# A nanobody against an Imm33-like domain-containing protein

Our target was an Imm33-like domain-containing protein from the Bacteroidota/Chlorobiota group, possibly just one domain of it: MNQEIKISRSDLIAKCDQYLNGEIKEKDFENYAWNLITEEHIDWEDDVISDIIYQWDSPEINFPITKQNIRLWKHQLETDEDLLVDYNLWNVHIDRQKKICEKYESKWNPINKKLKVGIGSDLNADPIHGLRHPEEKGITGWYIWTGEYSESEDFFQPMCAEHLLQIRPELIKYFGLDVGYRFLIDKKEYEDVWFDEKLITTE

We started from this nanobody: QWQLVESGGGLVQAGGSLRLSCTASGFTVSEYLMGWYRQTAGNEREWVAFIRSPDNILYADSVKGRFTISRDNAKNTVYLQMNSLKPEDTAVYYCAADEDPTPRFSWGQGTPVTVSS

Predicted structure:
């Protein structure tokens, strides 16, 4: 009869400290997580522990194992505060921004993630339109909407660009496109990106 | 002045076909995002299809496989070939053109389509 293996937050914190001290490497986290997930009788002390272990097992679809991310996971284990998205997911999208810019022959012109984008409608619908006007005070120049555009004053609601990490992170890769670029996408595989010089002329 | 004139609507039996035309003047259709919308009484317009180029065509799920958007640049005209029509396709169909640097569309007057069961 097998005894349950109990996994505590302190067990994970110790593993984090081993990495931060240079005692183990990224692969050791993946192996540690895999061994725990494949055990027949694991008692996860709480859901934060299991959520982190599943992330460490699959960094290619979650967050990379880096010193910064390990500090953030340790912080979450100590305080329950999850900062992974706020500090790292935007940086992952920067690489995707550069790939999109290369594909469509745009200069990479990143936005300040703290500035506002205009959101006009439910971003869960298809297709999604986006366009970039010149930046203004506090505003990135990005406007994103679904469905029929409306000229009403309240059609676009302001949102900090980084908040899209919580709503539609797949849009962030387009935010490196230069002023004057537009896109039209859906949730499947449709992607159209083009330059519209009319977006950069004054009327 | 931009103008869009739709034609080709009418009454058709379920399972039938219609071809809508949208002839543009004042601008060149190949330089803009062109599309079709439809509207039933008391409802918002529903998107049907977009064309920006022969390689950049998108359909709403409700019409994919039955409708084909195309254009003839020499005639400055956008088409919507509607096959396997259903009663739920009954609507006024509007041609749309994306004008100016804002996402505002120019609209035609619409062409009614009635699909009888």
């Amino acid at each position: 009869m097998n005894q349950e293996i109990k996994i505590s937050r302190s067990d994970l914190i110790a593993k984090c400290d081993q990495y931060l001290n240079g005692e183990i490497k990224e692969k050791d986290f993946e192996n540690y997580a895999w061994n725990l997930i494949t055990e027949e009788h694991i008692d996860w002390e709480d859901d934060v522990i299991s959520d982190i272990i599943y992330q460490w097992d699959s960094p290619e679809i979650n967050f990379p194992i880096t010193k910064q991310n390990i500090r953030l996971w340790k912080h979450q284990l100590e305080t329950d505060e999850d900062l992974l998205v706020d500090y790292n997911l935007w940086n992952v999208h920067i690489d995707r921004q550069k790939k999109i810019c290369e594909k469509y022959e745009s200069k990479w012109n990143p936005i300040n993630k703290k500035l506002k984008v205009g959101i006009g409608s439910d971003l869960n619908a298809d297709p999604i339109h986006g366009l970039r006007h010149p930046e203004e005070k506090g505003i990135t120049g990005w406007y994103i909407w679904t469905g029929e555009y409306s000229e009403s004053e309240d059609f676009f609601q302001p949102m900090c660009a980084e908040h899209l990490l919580q709503i539609r992170p797949e849009l962030i890769k387009y935010f490196g496109l230069d002023v004057g670029y537009r896109f039209l996408i859906d949730k499947k595989e449709y992607e159209d990106v083009w330059f519209d010089e009319k977006l950069i002329t004054t009327e | 002045q931009w103008q869009l004139v739709e034609s080709g609507g009418g009454l058709v039996q379920a399972g039938g076909s219609l071809r809508l035309s949208c002839t543009a003047s004042g601008f060149t259709v190949s330089e803009y995002l062109m599309g079709w919308y439809r509207q039933t009484a008391g409802n918002e317009r529903e998107w049907v299809a977009f064309i920006r180029s022969p390689d950049n065509i998108l359909y709403a799920d409700s019409v994919k496989g039955r409708f084909t958007i195309s254009r003839d640049n020499a005639k400055n005209t956008v088409y919507l070939q509607m096959n396997s029509l259903k009663p739920e396709d009954t609507a006024v169909y509007y041609c749309a053109a994306d004008e100016d640097p804002t996402p505002r569309f120019s609209w035609g007057q619409g062409t009614p389509v009635t699909v009888s069961s």

Let's walk around the site. The target's strands supplied hydrophobic side chains, including Trp145, Leu184 and Trp194, alongside charged Arg182, Asp192 and Asp196. Its loops added Pro127, Tyr149, Glu151 and Tyr190, and a helical stretch carried Lys198 and Leu199. Numbering is sequential along each chain, without any antibody scheme, and every residue I mention above 117 belongs to the target.

The nanobody's CDR2 covered the area around Pro127, Leu184 and Asp192, while CDR3 spanned from Tyr149 to the helix, which CDR1 also reached. All structures and outcomes here were predicted by a model, and experiments might tell a different story.

## The CDR2 and CDR3 footprints

The first mutant, R52D/L58R, was predicted to bind far worse than the start. The binder's Arg52 had formed a salt bridge with Asp192 and leaned on Trp194, while Leu58 had nestled among Pro127, Leu184 and Tyr190. The mutant could not be placed reliably. An acid facing an acid and a charge in a hydrophobic patch were both plausible problems, but this pair did not separate them.

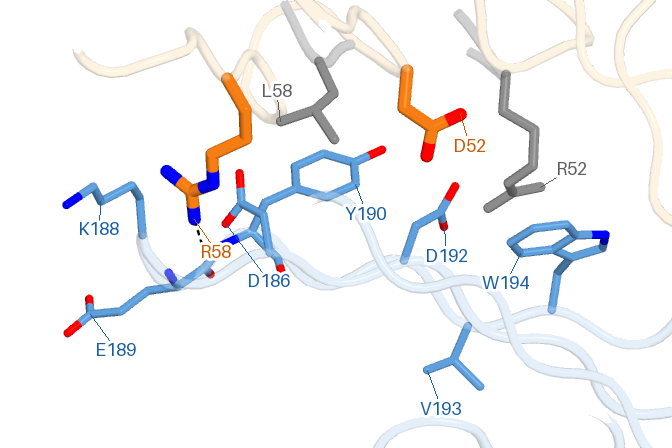
R52D/L58R, with old side chains in gray, new ones in orange and target residues, including Tyr190, Asp192 and Trp194, in blue. In every panel, a dashed line is a polar contact in that particular model; the discussion ignores those that don't recur across predictions.

S53T, also made on the start, gave a better predicted binder. Neither serine nor threonine at this CDR2 position kept a steady hold on the target, and the binder's Leu58 lost its contact with Leu184, so the contacts did not explain the gain. This became the best design so far.

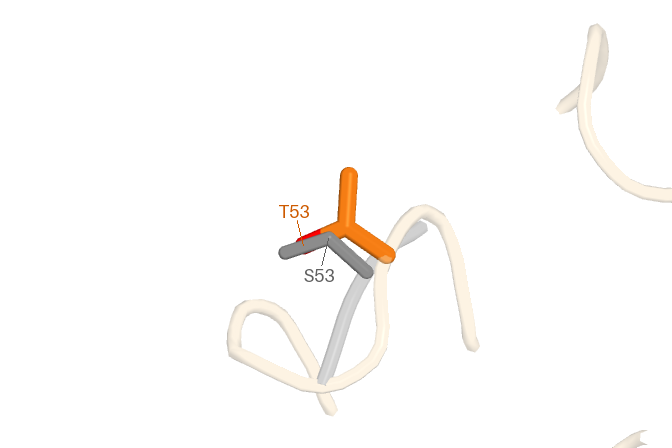
S53T, with no target residue near enough to be drawn.

Adding D100S/P103A in CDR3 was expected to enhance affinity. The binder's Asp100 had made salt bridges with Arg182 and Lys198, but had also sat near the negative Asp196. Serine gave up the bridges, hydrogen-bonded to Asp196 and stayed against Lys198. At position 103, alanine kept proline's contacts with Trp145 and Tyr149 but let go of Leu131 and Phe156. Elsewhere, Leu58 regained Leu184.

Relief of charge repulsion may have helped, though neither mutation was tested alone. Both were carried forward with S53T as the best design so far.

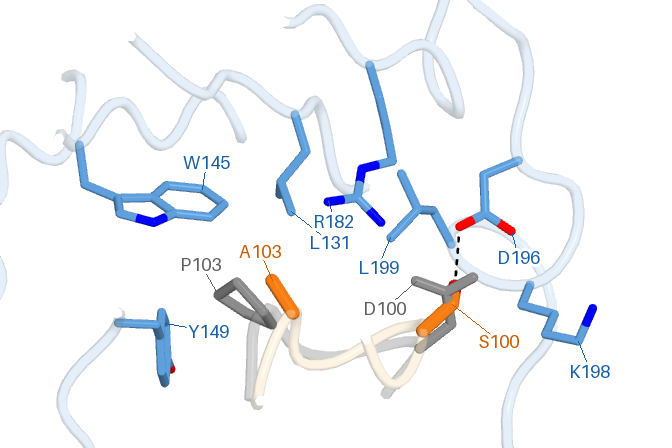
D100S/P103A among target residues including Trp145, Tyr149, Arg182, Asp196 and Lys198.

On that background, L58W was a far poorer predicted binder. Leucine had fitted against Pro127, Leu184 and Tyr190, and with tryptophan no dependable binding arrangement emerged. Both side chains are hydrophobic, so I would suspect that the large indole ring was the wrong size or shape.

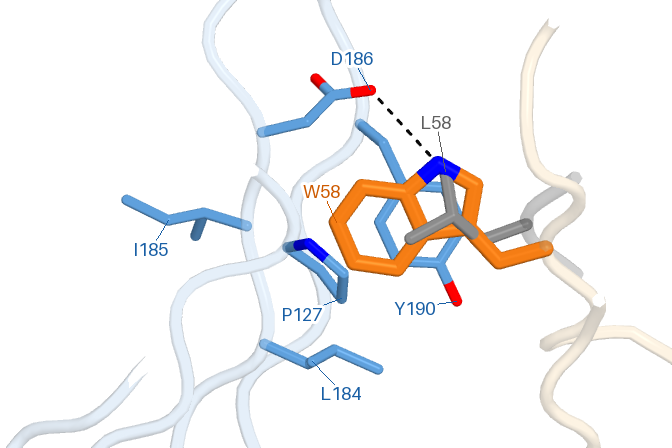
L58W beside the target's Pro127, Leu184, Asp186 and Tyr190.

L33T/P101V was expected to reduce affinity sharply. Leu33 in CDR1 had touched Leu184, and Pro101 in CDR3 had touched Leu199; the mutant's placement was too uncertain to give new contacts. A smaller, more polar threonine might have covered Leu184 poorly, although the valine could also have contributed.

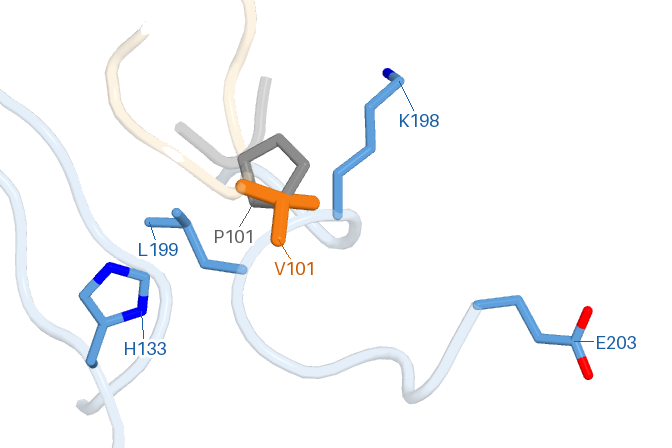
P101V near the target's His133, Lys198 and Leu199.

## Around Asp192 and the helix

N56K was predicted to be harmless, with no real gain over the best design so far. Asn56 in CDR2 had hydrogen-bonded to Asp192. Lysine still lay against that residue but bonded to the backbone of Glu191. Elsewhere, the binder's Glu31 gained a backbone hydrogen bond to Lys198, its Tyr37 and Arg45 met Glu148, and Ser100 lost touch with Lys198. These exchanges apparently balanced out, and the mutation was not kept.

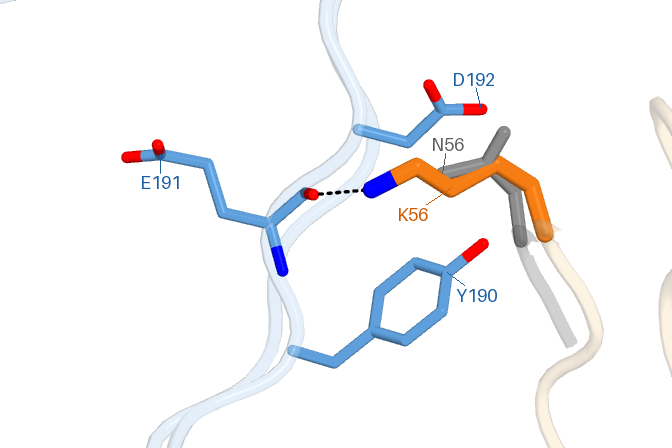
N56K with the target's Tyr190, Glu191 and Asp192.

N56A/R104H was also predicted to bind about as well as the best design so far. Alanine stayed against Asp192 without the hydrogen bond. Arg104 in CDR3 had contacted Tyr149 and formed a salt bridge with Glu151, whereas histidine only grazed Glu151. The binder's Pro101 traded Leu199 for Leu131, Trp145 and Tyr149, and Ser100 lost Asp196 and Lys198. Either the lost bonds mattered little or the new packing compensated. Neither mutation went forward.

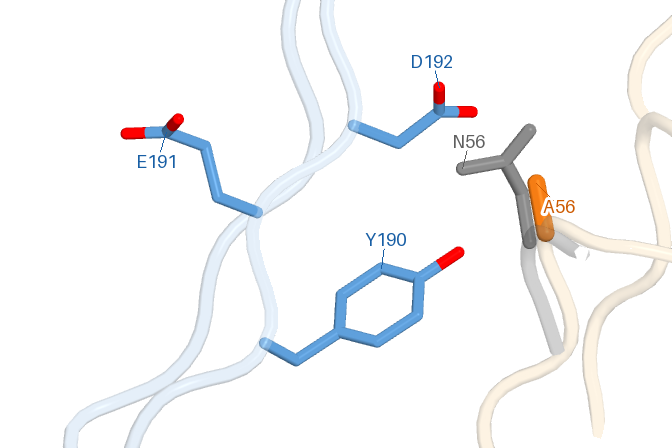
N56A next to the target's Tyr190, Glu191 and Asp192.

With F50L/R52Y, the nanobody was predicted to bind far worse. Its Phe50 had rested against Pro127, His129 and Leu184, and Arg52 had paired with Asp192. No trustworthy complex was obtained. CDR2 had lost an aromatic ring at one position and a positive charge at the other, and either loss might have been costly.

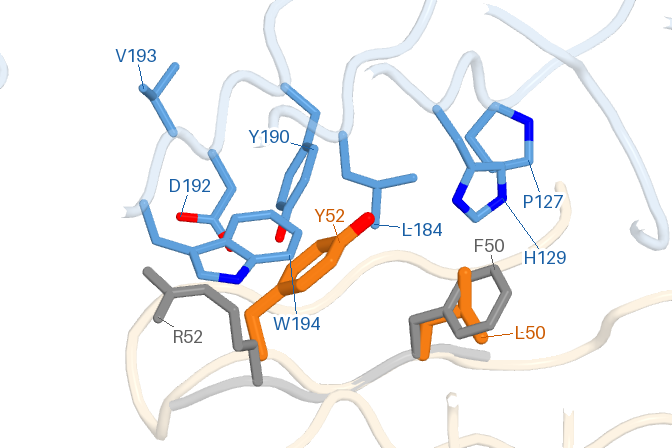
F50L/R52Y laid onto the earlier design's pose, with target residues including Pro127, His129, Leu184 and Asp192.

P101S was expected to neither help nor hurt. Proline's contact with Leu199 gave way to serine's glancing contacts with His133, Lys198 and Leu199, suggesting that the ring was dispensable. That shifted suspicion toward L33T in the earlier pair, without clearing valine. The best design so far stayed as it was.

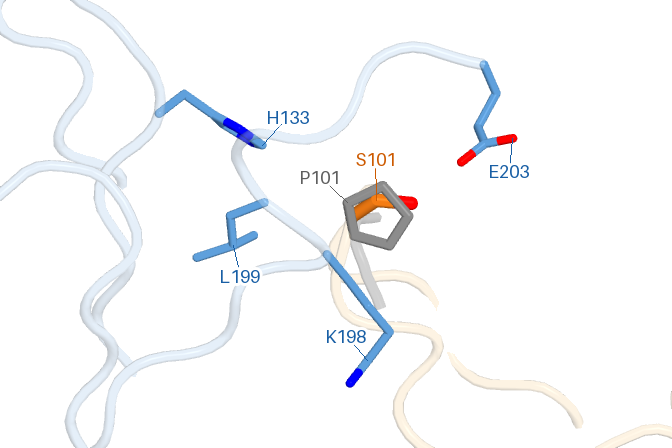
P101S alongside the target's His133, Lys198 and Leu199.

Y32P/R52N made a much poorer predicted binder. Tyr32 in CDR1 had lain against Lys198, while proline found no lasting partner. Asn52 hydrogen-bonded to Asp192 but lacked arginine's salt bridge and its contact with Trp194. Two loops thus lost contacts at once, and proline may also have strained the CDR1 backbone.

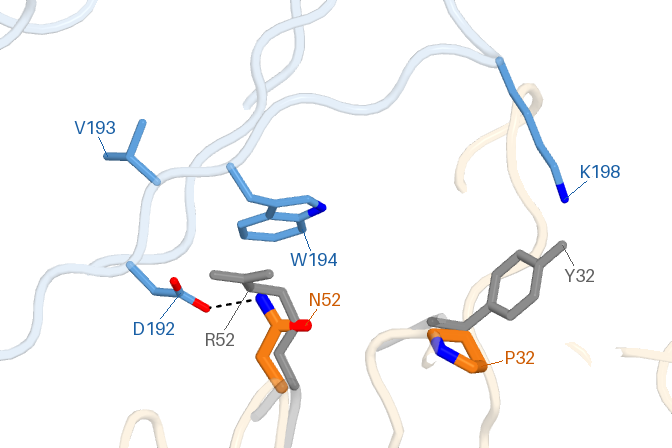
Y32P/R52N with the target's Asp192, Trp194 and Lys198.

N56R/T102V was expected to hurt. Arg56 replaced the hydrogen bond to Asp192 with a salt bridge, while valine at CDR3 position 102 only brushed Tyr149, as threonine had. The contacts offered no clear reason for the decline. Notice, though, that an added salt bridge did not guarantee a better design.

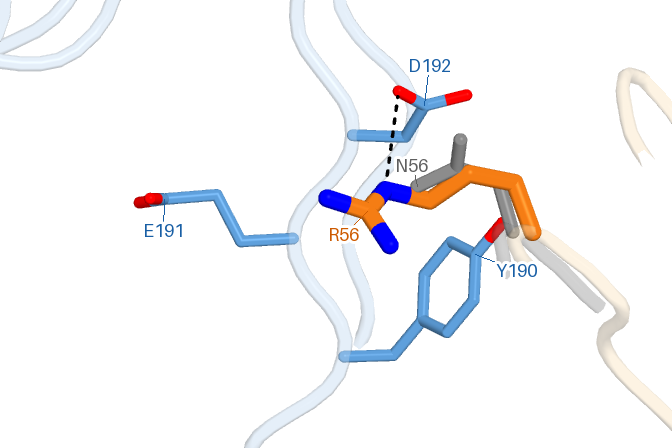
N56R near the target's Tyr190, Glu191 and Asp192.

## The target's aromatic residues and nearby loops

R52N/A103L was predicted to bind worse than the best design so far. Asn52 hydrogen-bonded to Asp192 and this time stayed against Trp194, but the salt bridge was gone. Leu103 kept alanine's contacts with Trp145 and Tyr149 and added Leu131 and Phe156. The extra packing may have failed to repay the lost charge, or may have been unfavorable itself.

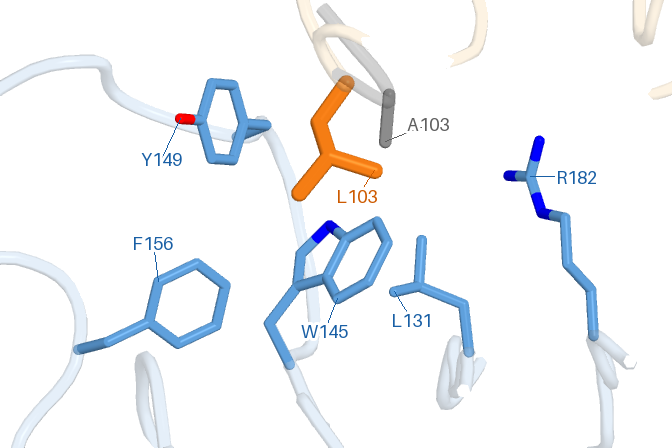
A103L among the target's Leu131, Trp145, Tyr149 and Phe156.

L58Y was predicted to be harmful. Tyrosine preserved the contacts with Pro127 and Tyr190 and added a hydrogen bond to Asp186. However, it no longer touched Leu184, and neither did the binder's Leu33. My reading is that covering this hydrophobic residue was worth more here than the new polar bond.

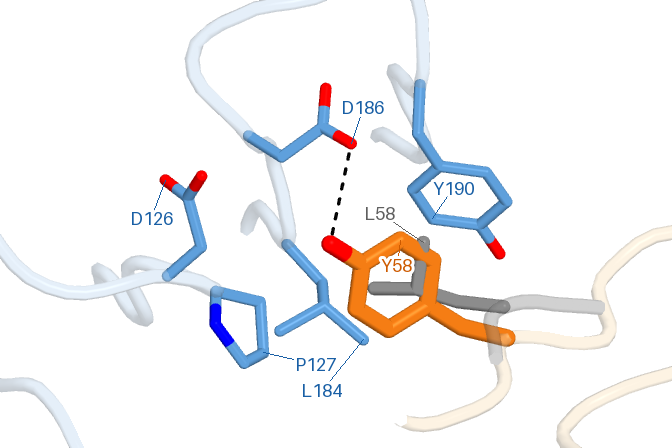
L58Y with the target's Pro127, Leu184, Asp186 and Tyr190.

P101R/T102S was expected to leave affinity about unchanged. In place of proline's contact with Leu199, Arg101 hydrogen-bonded through its backbone to His133, bonded to the backbones of Lys198 and Thr201, and reached Glu203. Position 102 swapped a faint contact with Tyr149 for faint ones with Leu131 and His133. The binder's Glu31 also gained a backbone bond to Lys198, and Ala103 met Phe156. Perhaps the new hydrogen bonds merely replaced bonds to water. The pair was not retained.

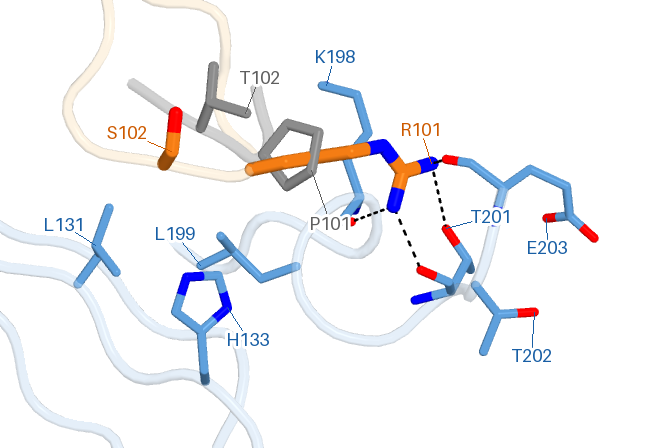
P101R/T102S with target residues including His133, Lys198, Thr201 and Glu203.

R52V, on its own, was a far poorer predicted binder. Valine is short and uncharged, so it could not reproduce arginine's salt bridge to Asp192 and probably had less reach toward Trp194. The model found no convincing way to seat this mutant. Here the damage could be assigned to position 52 alone.

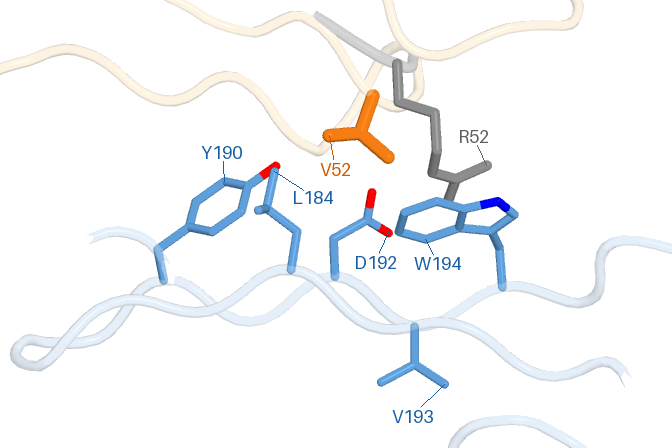
R52V laid onto the earlier design's pose, near the target's Leu184, Asp192 and Trp194.

N56K/D98Y was expected to reduce affinity. Lys56 again touched Asp192 and bonded to the Glu191 backbone, and the binder's Arg45 met Glu148. In CDR3, Asp98 had formed a salt bridge with Arg182, whereas tyrosine simply rested against Arg182 and Trp145. Since N56K alone had been neutral, D98Y was the likely cause, presumably through the lost charge pair.

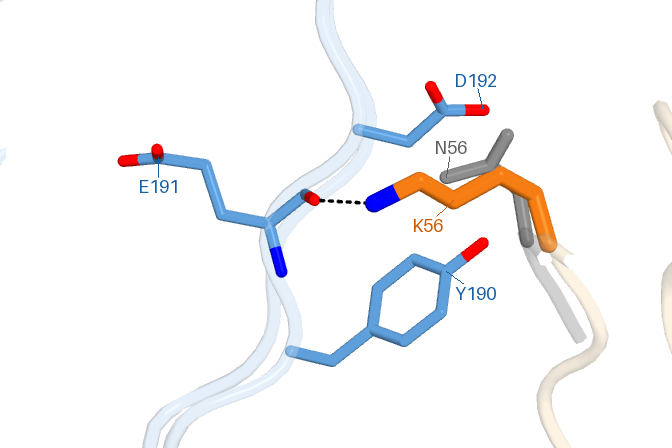
N56K beside the target's Tyr190, Glu191 and Asp192.

R52W/D98S was predicted to be very harmful. It removed the binder's partners for both Asp192 and Arg182, and no reliable complex was modelled. That fitted the earlier results at these positions, although each mutation's share remained unknown.

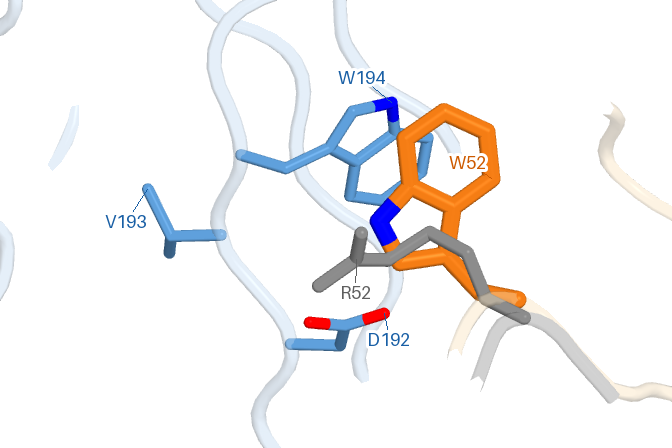
R52W laid onto the earlier design's pose, with the target's Asp192, Val193 and Trp194.

P101D/T102P was predicted to bind better than the best design so far. Where Pro101 had sat against Leu199, aspartate only skimmed His133, Lys198, Leu199 and Thr201. Pro102 settled against Tyr149 and Glu151, where threonine had hardly reached Tyr149, and the binder's Glu31 gained a backbone hydrogen bond to Lys198. Moving the proline along by one position may have shaped CDR3 to suit the target's loop, but the aspartate could also have contributed. Both mutations were kept.

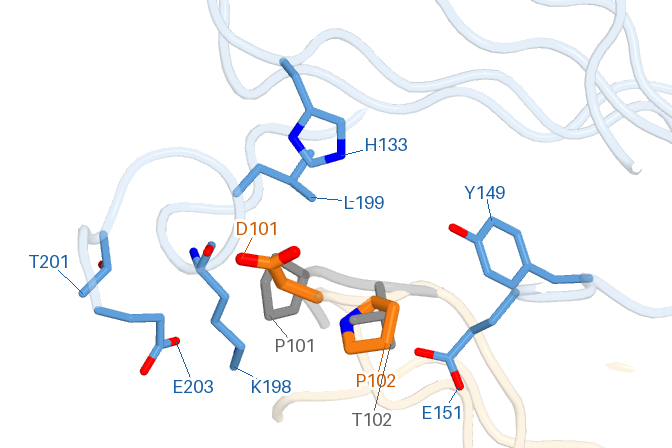
P101D/T102P with target residues including His133, Tyr149, Glu151 and Lys198.

## The whole interface

The overall best design carried S53T/D100S/P101D/T102P/P103A. It was a far better predicted binder than the start, and its interface was modelled with confidence.

Here is its sequence: QWQLVESGGGLVQAGGSLRLSCTASGFTVSEYLMGWYRQTAGNEREWVAFIRTPDNILYADSVKGRFTISRDNAKNTVYLQMNSLKPEDTAVYYCAADESDPARFSWGQGTPVTVSS

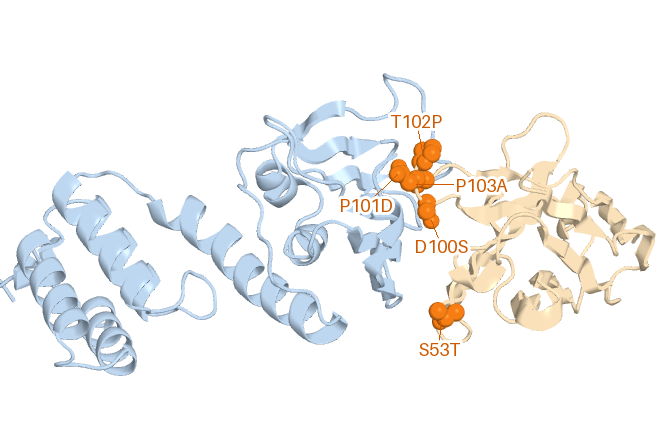
The final complex, with the target in pale blue, the binder in pale orange and side chains that differ from the start as orange spheres.

So what did this target want from a binder? Most clearly, the predictions favored arginine at binder position 52, facing Asp192 and Trp194, and leucine at 58, fitted among Pro127, Leu184 and Tyr190. They also supported an acid at 98, opposite Arg182. The binder's Tyr32 against Lys198, and its hydrophobic Leu33 and Phe50 against Leu184, looked worth preserving, though each was changed only as part of a pair.

In CDR3, the predictions favored Ser100 with Ala103, and Asp101 with Pro102. That put a neutral hydrogen-bonding group beside Asp196 and compact side chains against Tyr149. Threonine was preferred at 53 for no evident reason in the contacts, while positions 56, 101 and 104 tolerated some variation.

The predictions argued against removing the charges at 52 and 98, putting a bulky aromatic ring at 58, and assuming that extra contacts would make a better binder.